# Fitting a minibinder to a Thiothrix endonuclease domain

The surface that the binder covers on this target, an endonuclease domain-containing protein from Thiothrix, is built from strands, their neighboring loops and parts of helices. One side is rich in arginine and lysine, the middle offers proline, leucine and phenylalanine, and the other side presents a tryptophan and a glutamine.

Target sequence: MHRDLARNLRKNMTTPEQQLWATLRKRQLDGYRFRRQTPLGRYIADFVCLEARLVIELDGNHHHNQQGYDHERNHWMQQQNFRVLRFWNYEIQRHPETIIQQIRQALHHQS

The 76-residue binder meets this surface with its first two helices and the acidic loop between them.

Starting binder: QEEEEEFEELEFMHTILTIEVFDLVDDDDDEELEEKVKSLLEDLYDLIGSRTITVEEFEERARELVRMVEENKRRQ

Predicted starting complex, target first:
């Protein structure tokens, strides 16, 4: 029975978070330094470029009763002078080039 | 009223510290230091949230964190 192998392959499957990190890491996107899972106050940013004050948040398929928490999170980060881009996981998978261009525009729109 | 202003000031100071300290942490190659810095920043924010730290105490701990990071880099 090859169930353990199948489980290992599923554990090693690329997630949307890992897919985006592969394009952001090591200053690949126009020389900007991104960090993962970074504490900002009481929140943990999925990705952040501190020098551009840009936070990137990935949402799963739970587009339901979390709007209140997400609004408070975004508001707090904006009060700390961060901009927040929020993407659905399926957007990363289906339209990665569009997502990257939106991130690039946000990084350069700073000034 | 006064307490809310101090809390908000401490939150902003914590954000500034976060930015300053990560500017000192080198690239991805120093993951151990990066994880330690994240943990210390989280611990420090817990003190702000529980109202158990003053501005003066925060500033002292912030200087200690920066010094620790700077010393760690010199040993590299």
């Amino acid at each position: 029975m090859h169930r353990d192998l199948a489980r290992n392959l599923r554990k090693n499957m690329t997630t949307p978070e890992q897919q985006l990190w592969a394009t952001l890491r090591k200053r690949q996107l126009d020389g900007y330094r991104f960090r993962r899972q970074t504490p900002l106050g009481r929140y943990i940013a999925d990705f952040v470029c501190l020098e551009a004050r840009l936070v990137i948040e990935l949402d799963g398929n739970h587009h339901h009763n979390q709007q209140g928490y997400d609004h408070e999170r975004n508001h707090w980060m904006q009060q700390q002078n961060f901009r927040v881009l929020r993407f659905w996981n399926y957007e990363i998978q289906r339209h990665p080039e569009t997502i990257i261009q939106q991130i690039r525009q946000a990084l350069h729109h700073q000034s | 009223q006064e307490e809310e202003e101090e809390f908000e000031e401490l939150e902003f100071m914590h954000t500034i510290l976060t930015i300053e300290v990560f500017d000192l942490v080198d690239d991805d190659d120093d993951e151990e230091l990066e994880e330690k810095v994240k943990s210390l920043l989280e611990d420090l924010y817990d003190l702000i949230g529980s109202r158990t730290i003053t501005v003066e105490e925060f500033e002292e701990r912030a200087r200690e964190l920066v010094r620790m990071v700077e010393e760690n880099k010199r040993r590299q």

All structures here are computed, and each outcome comes from assessing a modelled interface, with nothing measured. Every step is compared with the baseline, the best design up to that point. Replacements are always in the binder.

## 1. Tryptophan in place of Lys38

Tryptophan in place of Lys38, in helix 2, is predicted to impair binding severely. The lysine hydrogen-bonds to the backbone of target Arg36 and rests against target Pro39. With tryptophan, the binder cannot be placed reliably. A rigid ring is probably unable to reach the backbone as the flexible amine does, and the baseline keeps lysine.

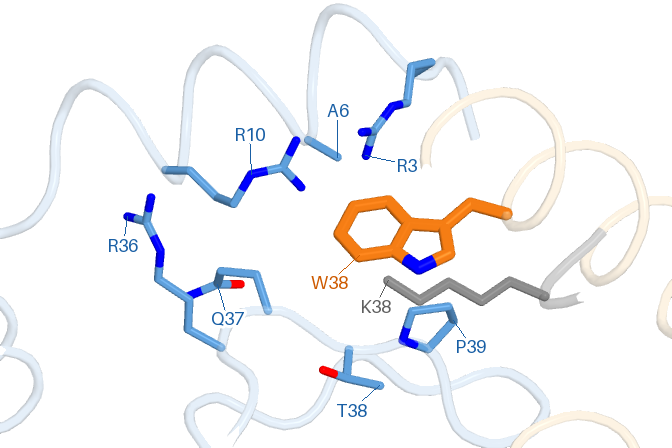
Tryptophan (orange) in place of Lys38 (gray), with target residues in blue, including Arg36, Gln37, Thr38 and Pro39. These views use one predicted model apiece and draw its polar contacts as dashes; the description keeps to bonds found in a majority of the models.

## 2. Tryptophan in place of Asp27

Predicted affinity falls sharply with tryptophan in place of Asp27, in the loop. The aspartate forms salt bridges with target Arg27 and Arg33, whereas the variant has no dependable binding arrangement. A bulky neutral ring seems a poor partner for this positively charged patch, so aspartate stays.

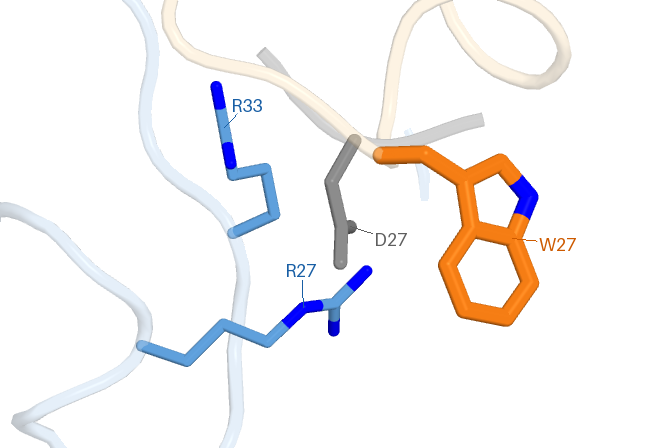
Tryptophan in place of Asp27, beside target Arg27 and Arg33.

## 3. Methionine in place of Thr18, leucine in place of Tyr45

Methionine in place of Thr18, together with leucine in place of Tyr45, is strongly disfavored by the calculation. Thr18, in helix 1, only grazes target Pro39, Leu40 and Leu50, while Tyr45, in helix 2, lies against target Gly41 and Arg42. The new complex is too uncertain to interpret, and neither replacement can be blamed alone. Both are dropped.

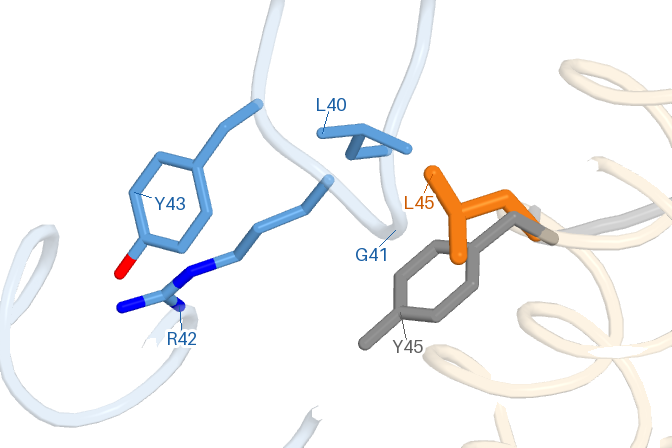
Leucine in place of Tyr45, overlaid on the earlier design's pose near target Gly41 and Arg42.

## 4. Alanine in place of Glu11

Alanine in place of Glu11, in helix 1, is computed to be unfavorable. The glutamate hydrogen-bonds to target Trp76 and packs against it. Alanine, short and without a polar group, merely brushes target Gln80. Losing the hold on the tryptophan is the likely cost, and the baseline is unchanged.

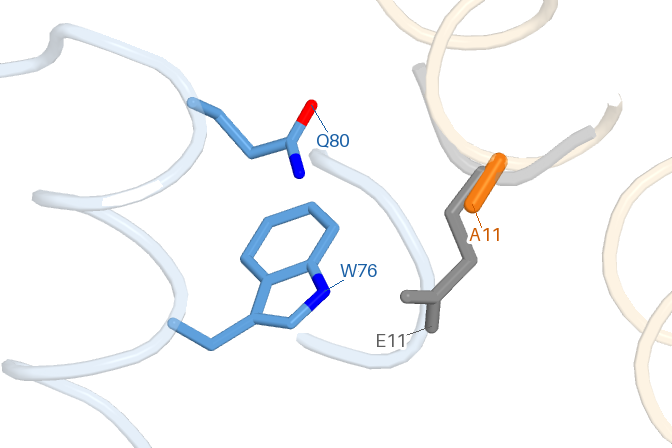
Alanine in place of Glu11, with target Trp76 and Gln80.

## 5. Asparagine in place of Glu11, phenylalanine in place of Asp28

Combining asparagine in place of Glu11 with phenylalanine in place of Asp28 is predicted to be very harmful. Glu11 engages target Trp76, while Asp28, in the loop, scarcely reaches target Trp21 and Lys26. Without these acidic residues, no trustworthy complex emerges. Either replacement could be responsible, and neither is kept.

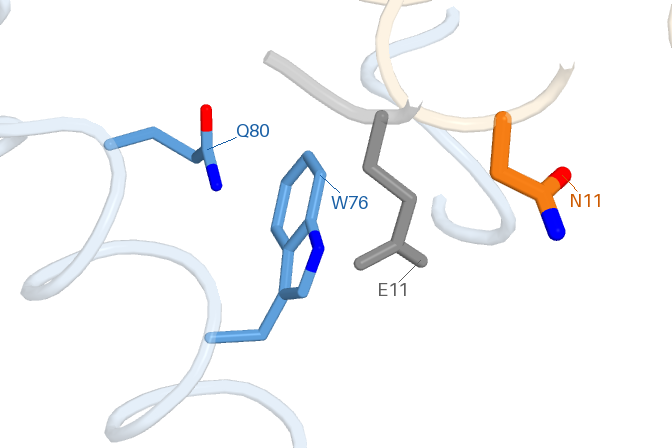
Asparagine in place of Glu11, with target Trp76 and Gln80.

## 6. Glutamate in place of Asp28

Glutamate in place of Asp28 is predicted to improve binding. Where aspartate hardly meets the target, glutamate hydrogen-bonds to the backbone of target Lys26, packs against Lys26 and Arg33, and forms a salt bridge with Arg33. The extra methylene apparently brings the same charge within reach of its partners.

Its neighbors adjust: binder Asp26 gains a salt bridge with target Arg27, and binder Asp27 gives up its bridge to Arg33. This design becomes the baseline.

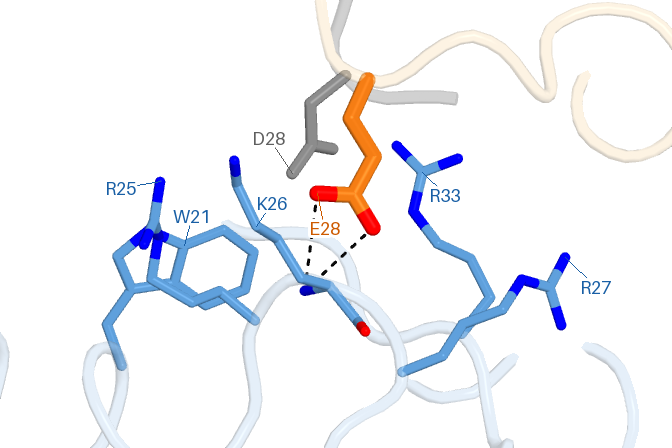
Glutamate in place of Asp28, near target Trp21, Lys26, Arg27 and Arg33.

## 7. Leucine in place of Phe22

With leucine in place of Phe22, in helix 1, predicted affinity rises greatly. Leucine preserves the backbone hydrogen bond to target Arg35 and the packing against target Arg35 and Leu50. It leaves target Thr38, which binder Lys38 now touches. Meanwhile, binder Asp26 loses its salt bridges with target Arg27 and Arg33, and Lys38 loses a hydrogen bond to the backbone of target Gln37.

These contacts do not explain so large a gain, although a smaller hydrophobic side chain may let the helices settle more comfortably. Leu22 joins the baseline.

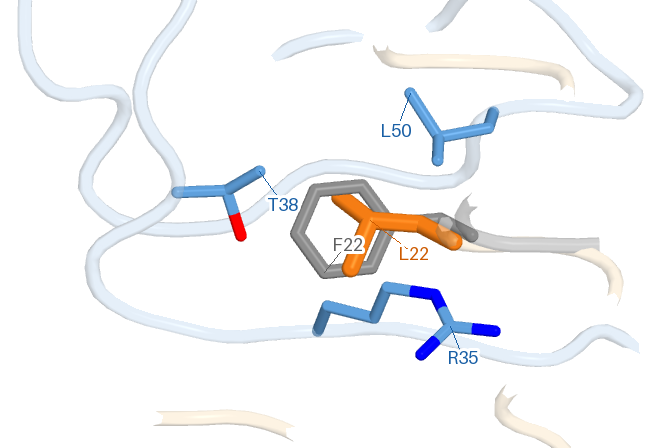
Leucine in place of Phe22, among target Arg35, Thr38 and Leu50.

## 8. Glutamate in place of Lys38

The calculation strongly disfavors glutamate in place of Lys38. Glutamate still touches target Pro39 and finds a salt bridge with target Arg10, but loses the packing against target Thr38 and the hydrogen bond to the Arg36 backbone. Binder Glu42 picks up target His2 and Arg3, while binder Glu28 stops packing against target Arg33.

Taken with the tryptophan result, this suggests that lysine's long, hydrogen-donating side chain is hard to replace. Lysine remains.

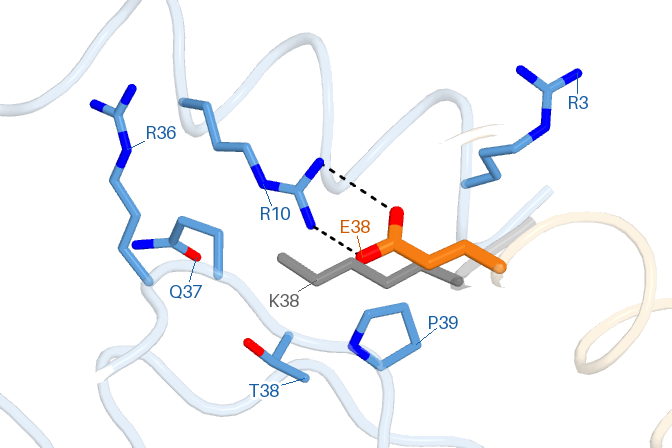
Glutamate in place of Lys38, with target Arg3, Arg10, Arg36 and Pro39.

## 9. Phenylalanine in place of Ile19

Phenylalanine in place of Ile19, in helix 1, is computed to be highly unfavorable. Like isoleucine, it packs against target Leu50 and Phe82, and it also reaches target Arg53. However, binder Glu11 loses its hold on target Trp76, and binder Thr15 its hydrogen bond to target Gln80. The larger ring may push the helix away from these partners. The baseline retains isoleucine.

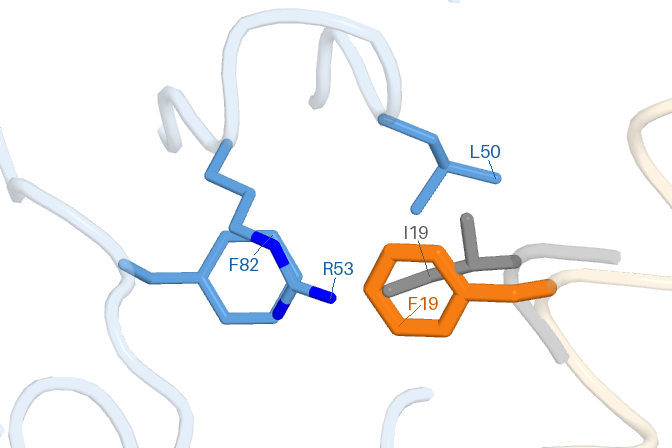
Phenylalanine in place of Ile19, beside target Leu50, Arg53 and Phe82.

## 10. Glutamine in place of Glu28

Predicted affinity falls steeply with glutamine in place of Glu28. Glutamate ties the loop to target Lys26 and Arg33, whereas the variant finds no convincing position on the target. Because glutamine is nearly the same size but neutral, the comparison points to negative charge as the important property. Glutamate is retained.

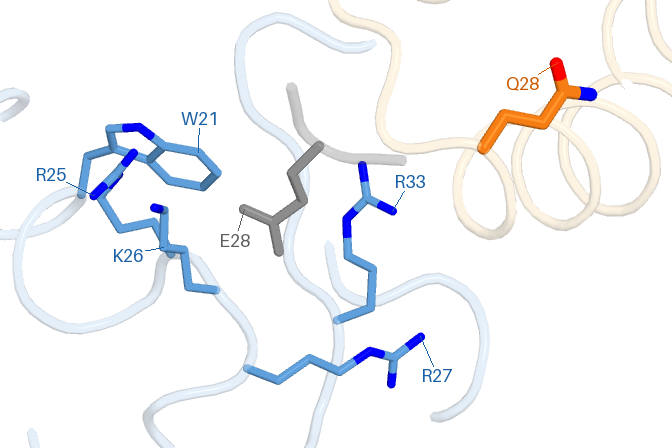
Glutamine in place of Glu28, overlaid on the earlier design's pose near target Lys26, Arg27 and Arg33.

## 11. Tyrosine in place of Thr15

Tyrosine in place of Thr15, in helix 1, is predicted to impair binding greatly. Threonine touches and hydrogen-bonds to target Gln80. Tyrosine instead hydrogen-bonds to target Arg53 and spreads over Trp76, Gln80 and Phe82, while helix 2 gains packing against target Pro39 and Ile44.

Yet binder Glu11 loses Trp76, and binder Ile19 loses Phe82. The ring seems to win its contacts at its neighbors' expense, and it is not carried forward.

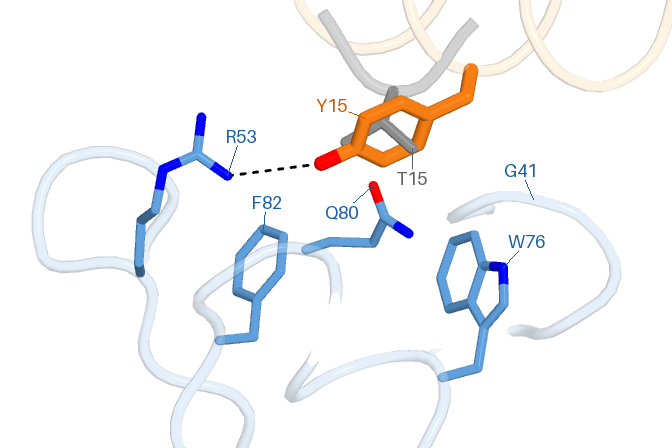
Tyrosine in place of Thr15, with target Arg53, Trp76, Gln80 and Phe82.

## 12. Glutamate in place of Asp26, tryptophan in place of Tyr45

Glutamate in place of Asp26, paired with tryptophan in place of Tyr45, is computed to be very unfavorable. Loop position 26 keeps its backbone hydrogen bond to target Arg33. Tryptophan keeps the packing against target Gly41 and Arg42 and adds target Trp76. The contacts offer no explanation, and the effects of the replacements cannot be separated. The baseline stands.

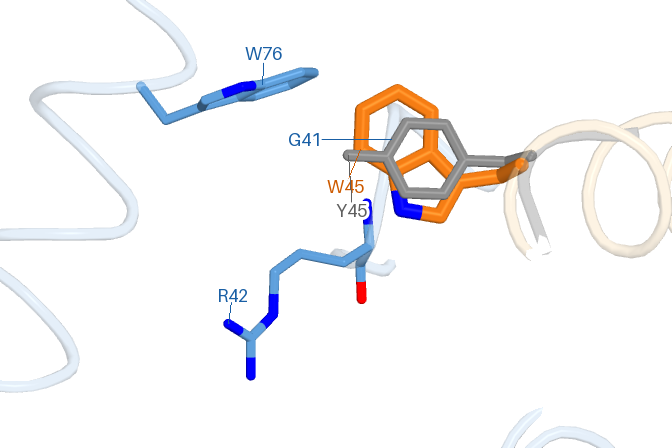
Tryptophan in place of Tyr45, near target Gly41, Arg42 and Trp76.

## 13. Tyrosine in place of Thr18

Tyrosine in place of Thr18 is predicted to be severely harmful. Threonine lightly touches target Pro39, Leu40 and Leu50, but with tyrosine the binder's placement becomes uncertain. Light contact need not mean spare room, and the ring is probably too large for this space. The replacement is discarded.

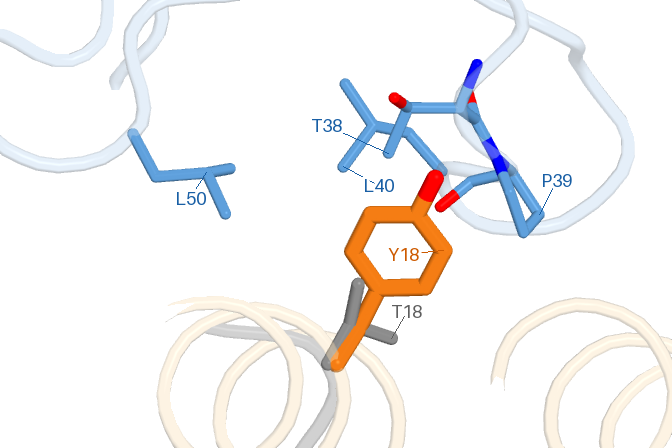
Tyrosine in place of Thr18, overlaid on the earlier design's pose beside target Thr38, Pro39, Leu40 and Leu50.

## 14. Isoleucine in place of Glu11

Isoleucine in place of Glu11 is heavily disfavored by the calculation. It only skims target Trp76 and cannot supply glutamate's hydrogen bond, while binder Thr15 loses target Gln80. New salt bridges from binder Glu35 and Glu42 to target Arg10 do not compensate. As with alanine, a nonpolar side chain appears unable to secure this end of helix 1, so Glu11 stays.

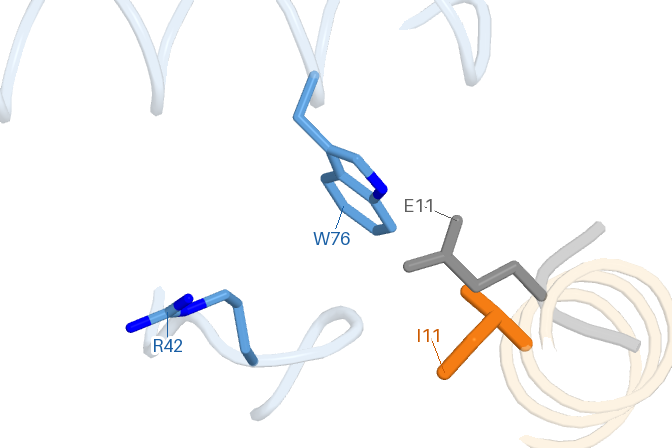
Isoleucine in place of Glu11, with target Arg42 and Trp76.

## 15. Valine in place of Thr18, glutamate in place of Gly49

Valine in place of Thr18, together with glutamate in place of Gly49, is computed to be favorable. Valine, similar in shape to threonine but nonpolar, keeps light contact with target Pro39, Leu40 and Leu50 and also grazes Thr38, against which binder Lys38 no longer packs. In helix 2, glycine has no consistent partner, whereas glutamate forms a salt bridge with target Arg42.

Both changes plausibly suit their surroundings, but neither is tested alone. They enter the baseline together.

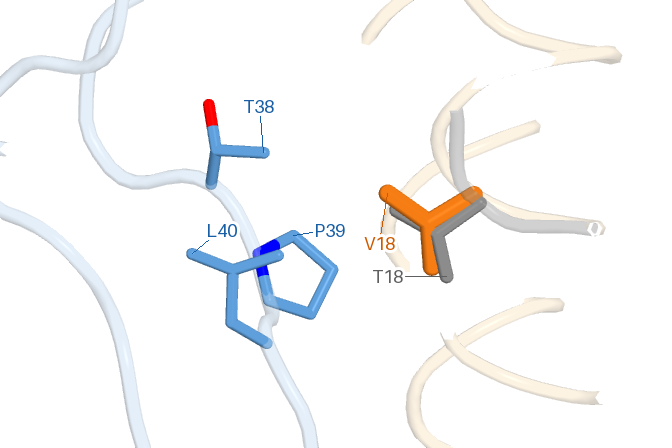
Valine in place of Thr18, beside target Thr38, Pro39 and Leu40.

## 16. Phenylalanine in place of Leu22

With phenylalanine in place of Leu22, predicted affinity falls. The ring keeps the contacts with target Arg35 and Leu50 and regains target Thr38. Binder Val18 now packs against Leu50, and binder Lys38 hydrogen-bonds to the target Gln37 backbone. However, binder Ile19 loses target Phe82, and binder Glu34 loses its salt bridge with target Arg33.

In agreement with step 7, the bulkier residue seems to disturb the fit elsewhere. Leucine is kept.

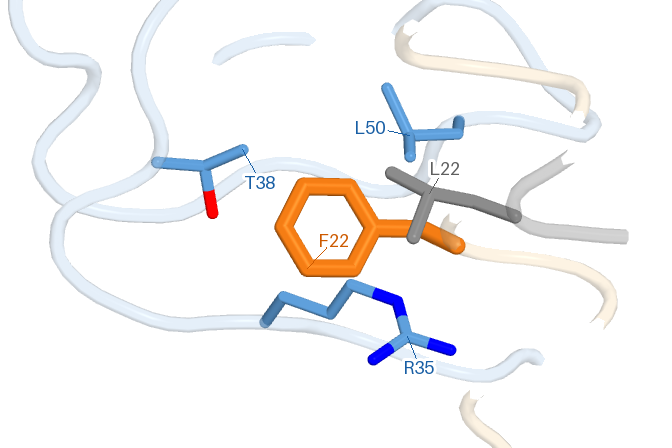
Phenylalanine in place of Leu22, among target Arg35, Thr38 and Leu50.

## 17. Glutamate in place of Leu22, methionine in place of Glu28

Glutamate in place of Leu22, with methionine in place of Glu28, is predicted to impair binding severely. Leucine packs against target Arg35 and Leu50, and Glu28 pairs with target Arg33, but the variant yields no reliable complex. Putting a charge beside Leu50 and removing one from the loop could each be costly, though this step cannot distinguish them. Neither is adopted.

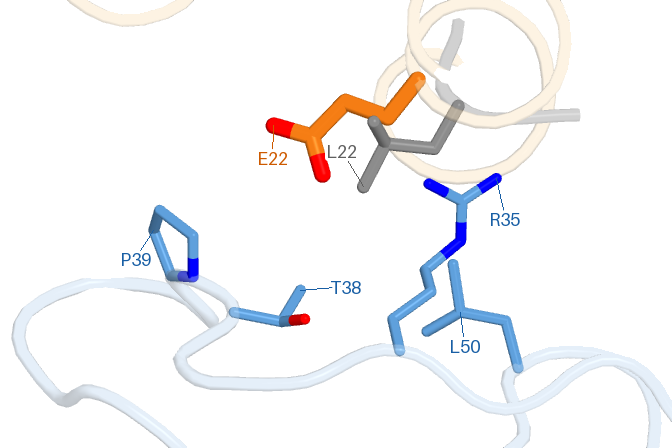
Glutamate in place of Leu22, near target Arg35, Thr38, Pro39 and Leu50.

## What this target asks of a binder

The best design is the one from step 15, carrying Val18, Leu22, Glu28 and Glu49. Its predicted binding is far better than that of the starting design, and its interface is modelled with confidence.

Final binder: QEEEEEFEELEFMHTILVIEVLDLVDDEDDEELEEKVKSLLEDLYDLIESRTITVEEFEERARELVRMVEENKRRQ

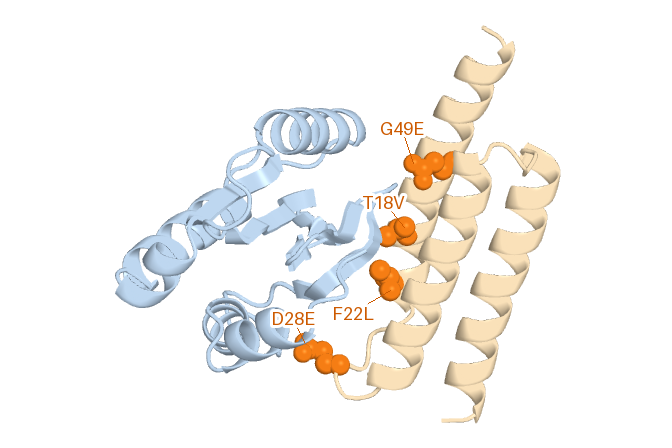
The whole final complex, with the target pale blue, the binder pale orange and the side chains that differ from the start as orange spheres.

The predictions favor acidic residues facing the target's basic ones. The clearest case is binder Glu28, which has both the charge and the reach for target Lys26 and Arg33. Binder Glu34 pairs with target Arg33 and Arg35, and binder Glu49, tested only alongside Val18, with target Arg42. Position 38 instead favors lysine, which reaches the backbone of target Arg36.

In the middle, the calculation prefers moderately sized aliphatic side chains: binder Leu22 against target Arg35 and Leu50, binder Ile19 against target Phe82, and a small residue at position 18. Nearby, binder Tyr45 covers target Gly41 and Arg42. Toward the edge, hydrogen-bonding side chains are favored, with binder Glu11 meeting target Trp76 and binder Thr15 meeting target Gln80.

The predictions argue against aromatic rings at binder positions 15, 18, 19, 22, 27 and 38, nonpolar residues at 11, loss of charge at 28 and charge reversal at 38. Across this surface, they favor modest adjustments of length and shape over added bulk, even when the bulk brings new contacts.